Target, a tetratricopeptide repeat protein from Psychrobacter: MTVSAIAIQEFEEDDFIECTQQTLEDIRDFNVYEAAAEKGDPSAQSEVAVMYFIGQGVIKDIPTGIKWLEKSANQGDATAQHHLSLMYNRGYGVRQSKMEAKKWFGKACDNGSQSACDEYRKLNQK
Starting design, a nanobody: QVQLVESGGGLVQPGGSLRLSCAASGSLDDFNVLGWYRQAPGEQRESVASMILPEEDKYADSVKGRFTISRDNAKNTVALQMNSLKPEDTAVYYCHAAHTTRRGSENYWGQGTQVTVSS

Here is the predicted structure of the unmutated complex.
Amino acid sequence: MTVSAIAIQEFEEDDFIECTQQTLEDIRDFNVYEAAAEKGDPSAQSEVAVMYFIGQGVIKDIPTGIKWLEKSANQGDATAQHHLSLMYNRGYGVRQSKMEAKKWFGKACDNGSQSACDEYRKLNQK
Amino acid sequence: QVQLVESGGGLVQPGGSLRLSCAASGSLDDFNVLGWYRQAPGEQRESVASMILPEEDKYADSVKGRFTISRDNAKNTVALQMNSLKPEDTAVYYCHAAHTTRRGSENYWGQGTQVTVSS
């Protein structure tokens, strides 16, 4: 989910606290998703991963975001598998690995991501 | 605050290739959006290619299949490989980085590098 256009709030006079990066709304949202992610919800795990990647409601922490994304991907969530494959393919938050990217593209393809299928075929061609 | 510096532009014949590179003064991991825009004389700046964490890369229809965006973590750069160049690709190309959240977007731009495709 892209959060670029969403303004959570008009900016209030107590900017001092928000100037550090977060609103109370973002923190509350993170806590809700984290609770669901801890219970094993793969969609919540993927959402928590994105929140860590961009620092929304929590201090930005790419390594922790990757761990949550891996948990979702290991449960078969095609979106998480596709995102994880892209991160390995780019070397974002992990050491770049075409081998790991191919593995996760293949799994995401099997679980319904057509763009992952296209990438998997590219990596198999000589 | 954050500086982006492009390199790799120049003059090339139709059908040729160029590789643009963009170096950042801070870690590229600080941004969830990295990309390239271009502006031809008399036209508005348009998106050419972007990497949007964690989603798939996006390309303008006019460059799809010919251009590839990538990043090099060791050099802390983002690159644009441009193949099969056409005269209509002539423009100033700008590196773009952003940190985008639900509260808004913080955008950073390079000063641009000229690409000219001409016989």

Where on the target does the binder sit? The site is a run of helices with the loops between them. It offers an acidic stretch (E25, D26, D29), a greasy area (V50, F53, I54, M87, with Y92 nearby), and a more polar side with H82, R90, S115 and E119. The nanobody reaches it with its three variable loops, CDR1, CDR2 and CDR3. Residues are numbered sequentially along each chain as shown. All structures and outcomes here are computed from modelled interfaces; none has been measured. The starting design has no pose the model trusts, so its contacts can't be described.

## N32W + T101R

Would N32W + T101R, one change in CDR1 and one in CDR3, be a step backward for this binder?

Yes, binding is predicted to worsen, and the starting design remains the best so far. Neither design has a trustworthy pose, so the contacts can't explain the result or separate the large aromatic at 32 from the added positive charge at 101.

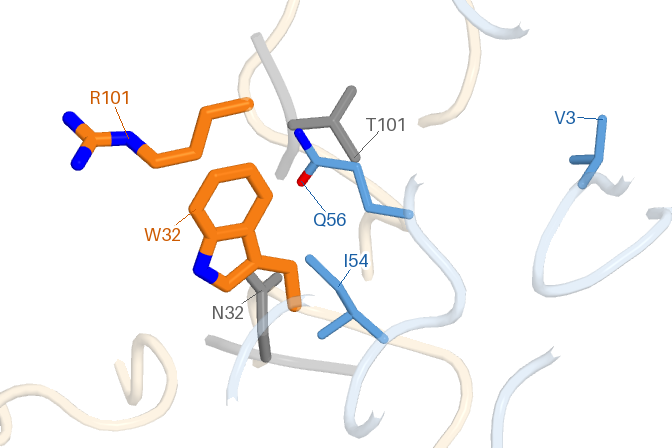
Close-up of N32W + T101R near the target's V3, I54 and Q56, with the old side chains gray, the new ones orange and the target's residues blue. Only one of the repeated predictions is pictured each time, with dashes for its possible hydrogen bonds; the text follows the consensus of the predictions, so the two can differ.

## R102K + R103H

How does R102K + R103H, a pair of neighbouring changes in CDR3, alter the interaction between binder and target?

The interaction is predicted to improve, and this becomes the best design so far. A reliable pose now appears. The binder's K102 forms salt bridges with the target's E25, D26 and D29, and its backbone hydrogen-bonds to Q56. The binder's H103 lies against Q22 and D26 and hydrogen-bonds to D26. A positive charge plausibly suits this acidic stretch, but the starting arginine was charged too, and the two changes can't be credited separately.

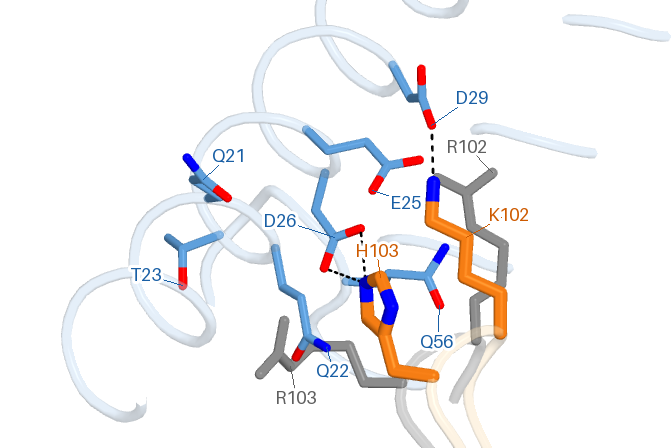
Close-up of R102K + R103H with the target's E25, D26, D29, Q22 and Q56.

## N32W

Does the N32W variant, with its single CDR1 change, lose or gain affinity relative to the best design so far?

It is predicted to lose a great deal, and it is set aside. In the best design so far, the binder's N32 rests against the target's I54. With tryptophan there, the trusted pose disappears. Tryptophan is far larger than asparagine, so it may simply not fit in this spot.

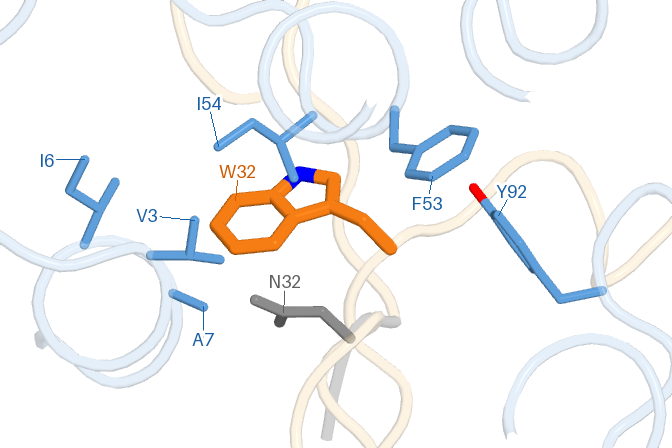
Close-up of N32W with the target's I54, F53 and Y92.

## F31Y + K102G

Rate F31Y + K102G, in CDR1 and CDR3: helps, hurts, or neutral?

Hurts, by prediction, so K102 and F31 both stay. The binder's residue 31 only grazes the target's Y92, before and after. At 102, glycine keeps the backbone hydrogen bond to Q56 but has no side chain to form the salt bridges with E25, D26 and D29. The binder's P54 also loses its contact with M87. The missing charge is a likely part of the cost, though F31Y came along with it.

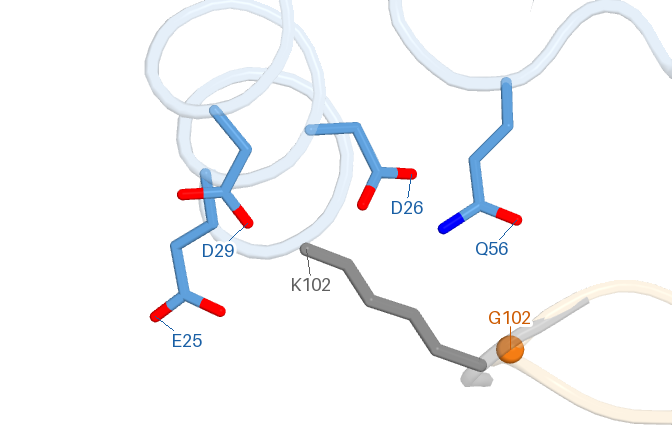
Close-up of K102G with the target's E25, D26, D29 and Q56.

## H103Y

Would H103Y, in CDR3, be a step backward for this binder?

Yes, a large one by prediction, and H103 is kept. The binder's histidine lies against the target's Q22 and D26 and hydrogen-bonds to D26. The tyrosine variant has no dependable pose. Tyrosine is bulkier, which may be too much for this position.

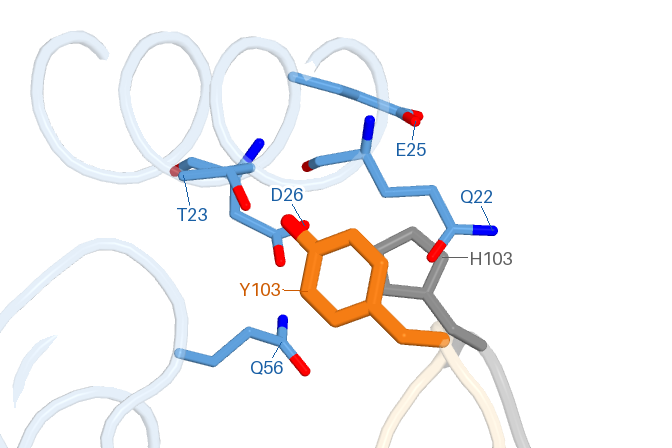
Close-up of H103Y, laid onto the earlier design's pose, with the target's Q22, D26 and E25.

## D30N + N32P

How does D30N + N32P, a double change in CDR1, alter the interaction?

It is predicted to be greatly diminished, and the best design so far is unchanged. Before, the binder's D30 was just within reach of the target's K60, and N32 rested against I54. Afterwards the pose can't be trusted. Proline is rigid and may disturb the loop, but the loss can't be pinned on either change.

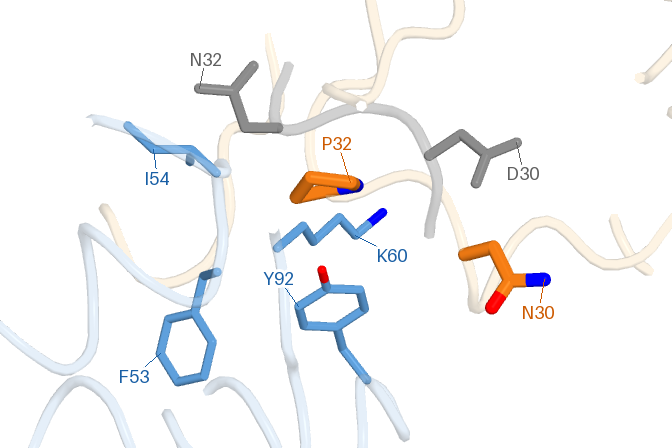
Close-up of D30N + N32P with the target's K60, I54, F53 and Y92.

## F31Y + T100V

Does the F31Y + T100V variant, changed in CDR1 and CDR3, lose or gain affinity relative to the best design so far?

It is predicted to lose affinity, so neither change is carried forward. The contacts offer little explanation. The binder's residue 31 shifts from grazing the target's Y92 to grazing K60, while residue 100 keeps the same faint touch on I54.

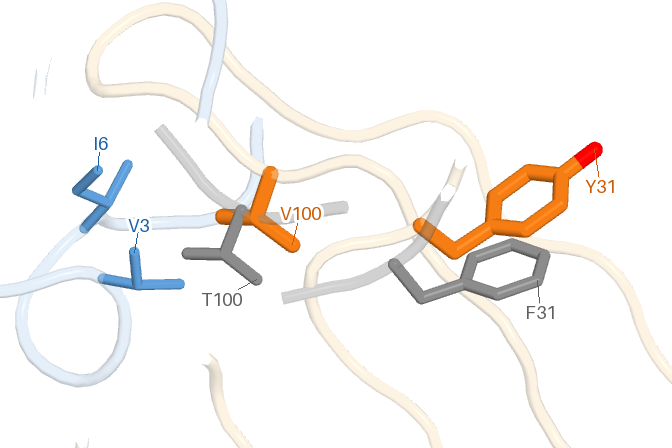
Close-up of F31Y + T100V with the target's V3 and I6.

## E55Q + D57S

Rate E55Q + D57S, two changes in CDR2 that each remove an acid: helps, hurts, or neutral?

Hurts badly, by prediction, and both acids stay. The binder's D57 forms a salt bridge with the target's R90, and the backbone of E55 hydrogen-bonds to the same arginine. The variant has no trusted pose. Serine has no charge to pair with R90, which probably matters, but the pair of changes doesn't isolate it.

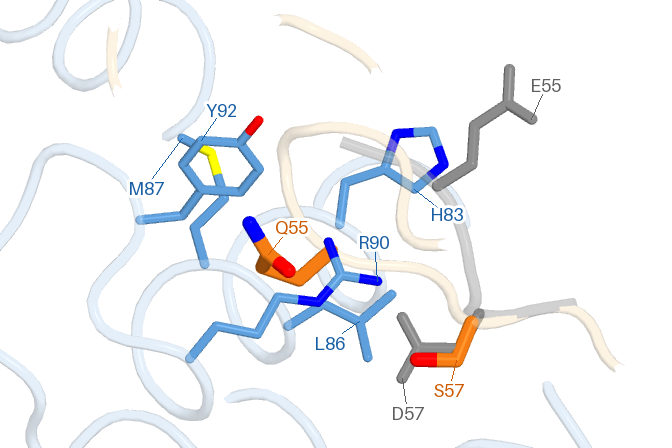
Close-up of E55Q + D57S, laid onto the earlier design's pose, with the target's R90, M87 and Y92.

## D30G + L53K + E55D

Would D30G + L53K + E55D, one change in CDR1 and two in CDR2, be a step backward?

Yes, a large one in the model's view, and the best design so far holds its place. The binder's L53 nestles among the target's F53, M87 and Y92, the backbone of E55 bonds to R90, and D30 skims K60. None of these contacts survives in a reliable pose. Putting lysine's charge in so greasy a spot is a plausible problem, though three changes arrived together.

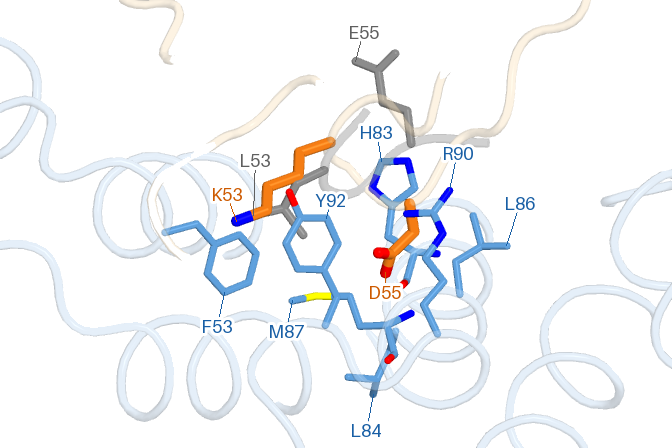
Close-up of L53K + E55D, laid onto the earlier design's pose, with the target's F53, M87, Y92 and R90.

## V33L + E56H

How does V33L + E56H, in CDR1 and CDR2, alter the interaction?

It is predicted to be greatly weakened, and the variant is dropped. The binder's V33 has no lasting contact with the target, while E56 lies against H82 and hydrogen-bonds to S115. With the pose lost, the contacts don't show which change does the damage.

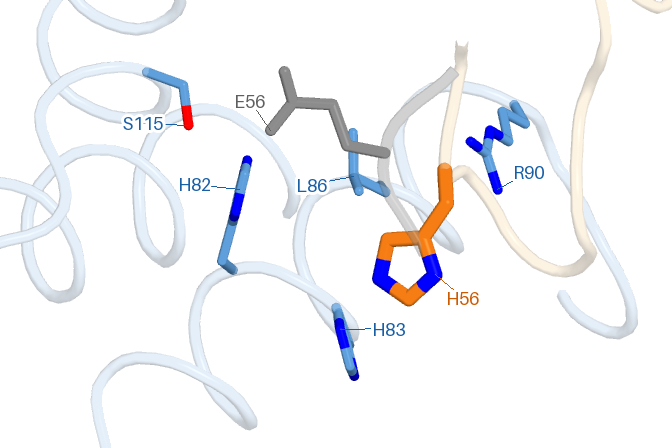
Close-up of E56H, laid onto the earlier design's pose, with the target's H82 and S115.

## P54F + H99W

Does the P54F + H99W variant, with new aromatics in CDR2 and CDR3, lose or gain affinity relative to the best design so far?

It is predicted to gain a great deal, and it becomes the best design so far. The binder's F54 touches the same residues proline did: V50, F53, H83 and M87. W99 gives up a hydrogen bond to the backbone of I54 and lies against that residue instead. Nearby, the binder's I52 gains a backbone hydrogen bond to R90, and E56 gains one to H82, while N32 loses I54 and the backbone of K102 loses Q56. Larger aromatic surfaces probably suit this greasy area; the pair shares the credit.

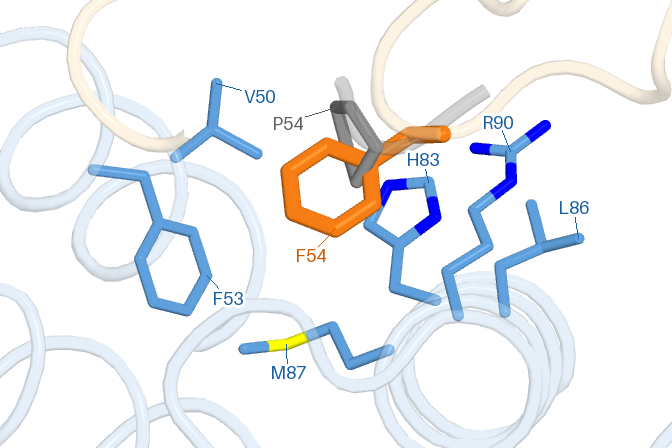
Close-up of P54F with the target's V50, F53, H83 and M87.

## F54I

Rate F54I, in CDR2: helps, hurts, or neutral?

Hurts badly, by prediction, so F54 stays. The binder's isoleucine still meets the target's F53, H83 and M87, and its backbone gains a hydrogen bond to H83, but contact with V50 is gone. Isoleucine is greasy too, so the likely shortfall is phenylalanine's size and aromatic ring.

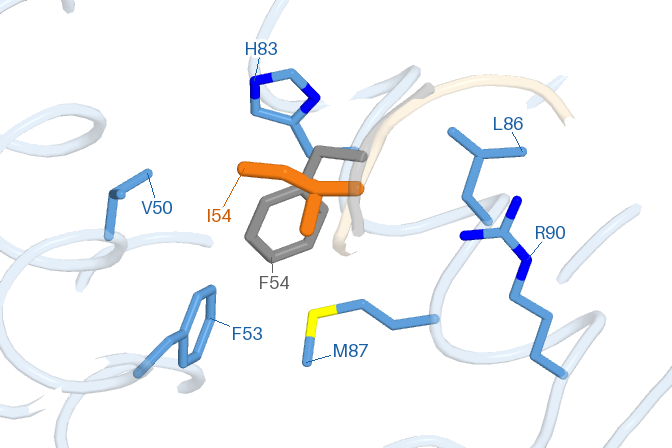
Close-up of F54I with the target's V50, F53, H83 and M87.

## D30G + F54E

Would D30G + F54E, in CDR1 and CDR2, be a step backward?

Yes, binding is predicted to worsen greatly, and F54 and D30 are retained. The contacts of the binder's F54 with V50, F53, H83 and M87 vanish along with the trusted pose. A negative charge is a poor match for mostly greasy neighbours, which may explain much of the loss, though D30G is not ruled out.

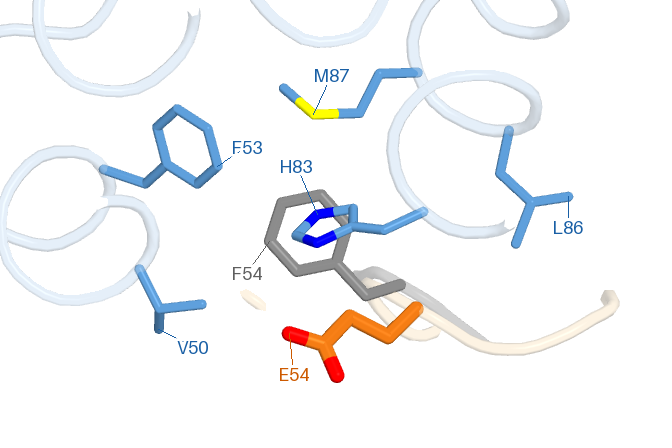
Close-up of F54E with the target's V50, F53, H83 and M87.

## D29N + I52V + K102R

How does D29N + I52V + K102R, one change in each variable loop, alter the interaction?

It is predicted to be enhanced, and all three changes are carried forward. The binder's N29 keeps its backbone hydrogen bond to the target's K60, adds one to Y92, and lies against I62 and Y92, though its side chain loses the backbone of G93. V52 keeps its backbone bond to R90. R102, the starting residue restored, keeps the salt bridges with the target's D26 and D29 and now lies against E25 rather than Q56. Arginine keeps the positive charge that seems to suit this acidic stretch, but no single change can claim the gain.

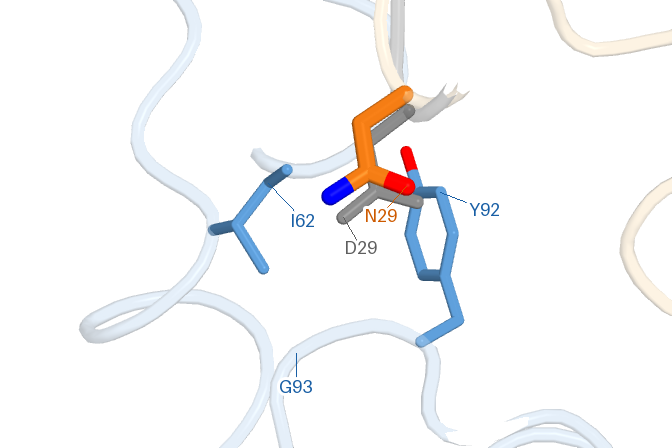
Close-up of D29N with the target's I62, Y92 and G93.

## E56N

Does the E56N variant, changed in CDR2, lose or gain affinity relative to the best design so far?

It is predicted to gain, and becomes the best design so far. The binder's E56 sat close to the target's E119, a like charge. N56 keeps the hydrogen bond to H82 and the contacts with S115 and E119, and its side chain adds a hydrogen bond to the backbone of S115. Easing the repulsion while staying polar is a likely reason.

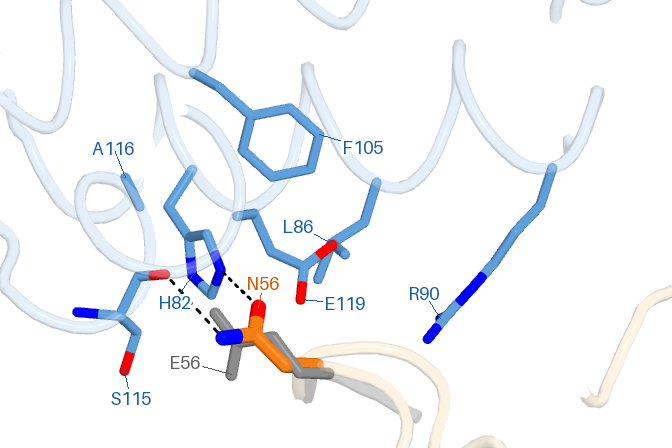
Close-up of E56N with the target's H82, S115 and E119.

## N29R + D30Y

Rate N29R + D30Y, neighbours in CDR1: helps, hurts, or neutral?

Hurts badly, by prediction, and the best design so far stands. The binder's N29 had a backbone hydrogen bond to the target's K60 and lay against Y92; D30 grazed K60. Neither contact remains in a pose worth trusting. Placing arginine near K60 sets two positive charges close together, a possible cause that the second change obscures.

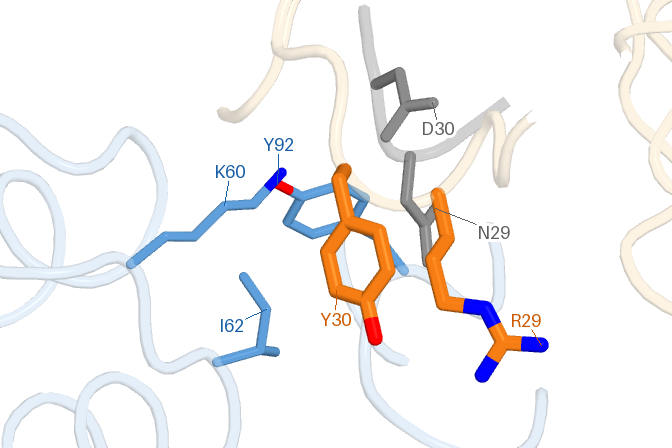
Close-up of N29R + D30Y with the target's K60, I62 and Y92.

## The overall best

Which design comes out on top? The one completed by E56N, predicted to be far better than the start. It differs from the start by D29N, I52V, P54F, E56N, H99W and R103H.

Overall best design: QVQLVESGGGLVQPGGSLRLSCAASGSLNDFNVLGWYRQAPGEQRESVASMVLFENDKYADSVKGRFTISRDNAKNTVALQMNSLKPEDTAVYYCHAAWTTRHGSENYWGQGTQVTVSS

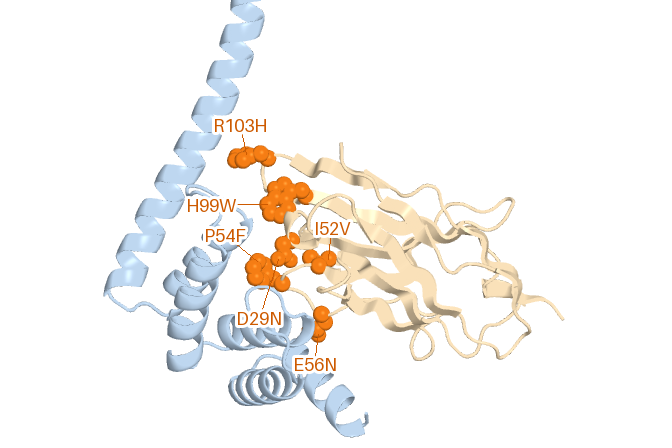
The whole final complex, with the target pale blue, the binder pale orange, and the side chains that differ from the start shown as orange spheres.

## What this target wants from a binder

Which positions carry the interface? In CDR2, the predictions favor phenylalanine at 54, against the target's V50, F53, H83 and M87; isoleucine alone falls far short, and glutamate fails in company with D30G. Leucine at 53 suits M87 and Y92, and a lysine there is best avoided, though it was only tried alongside other changes. Keep D57 for its salt bridge with R90, and E55 beside it, whose backbone bonds to the same arginine. Asparagine at 56 serves H82 and S115 without crowding E119 with a like charge.

What does CDR3 need? A positive side chain at 102 for the acidic stretch, histidine rather than tyrosine at 103, and probably tryptophan at 99 against I54, although that one was only tried together with P54F.

And CDR1? Asparagine at 29 and 32 is favored. Tryptophan at 32 is predicted to be costly on its own. Every design that changes D30 or F31 also fares worse, but always with other changes present, so leaving those two alone is a cautious choice, not a proven rule.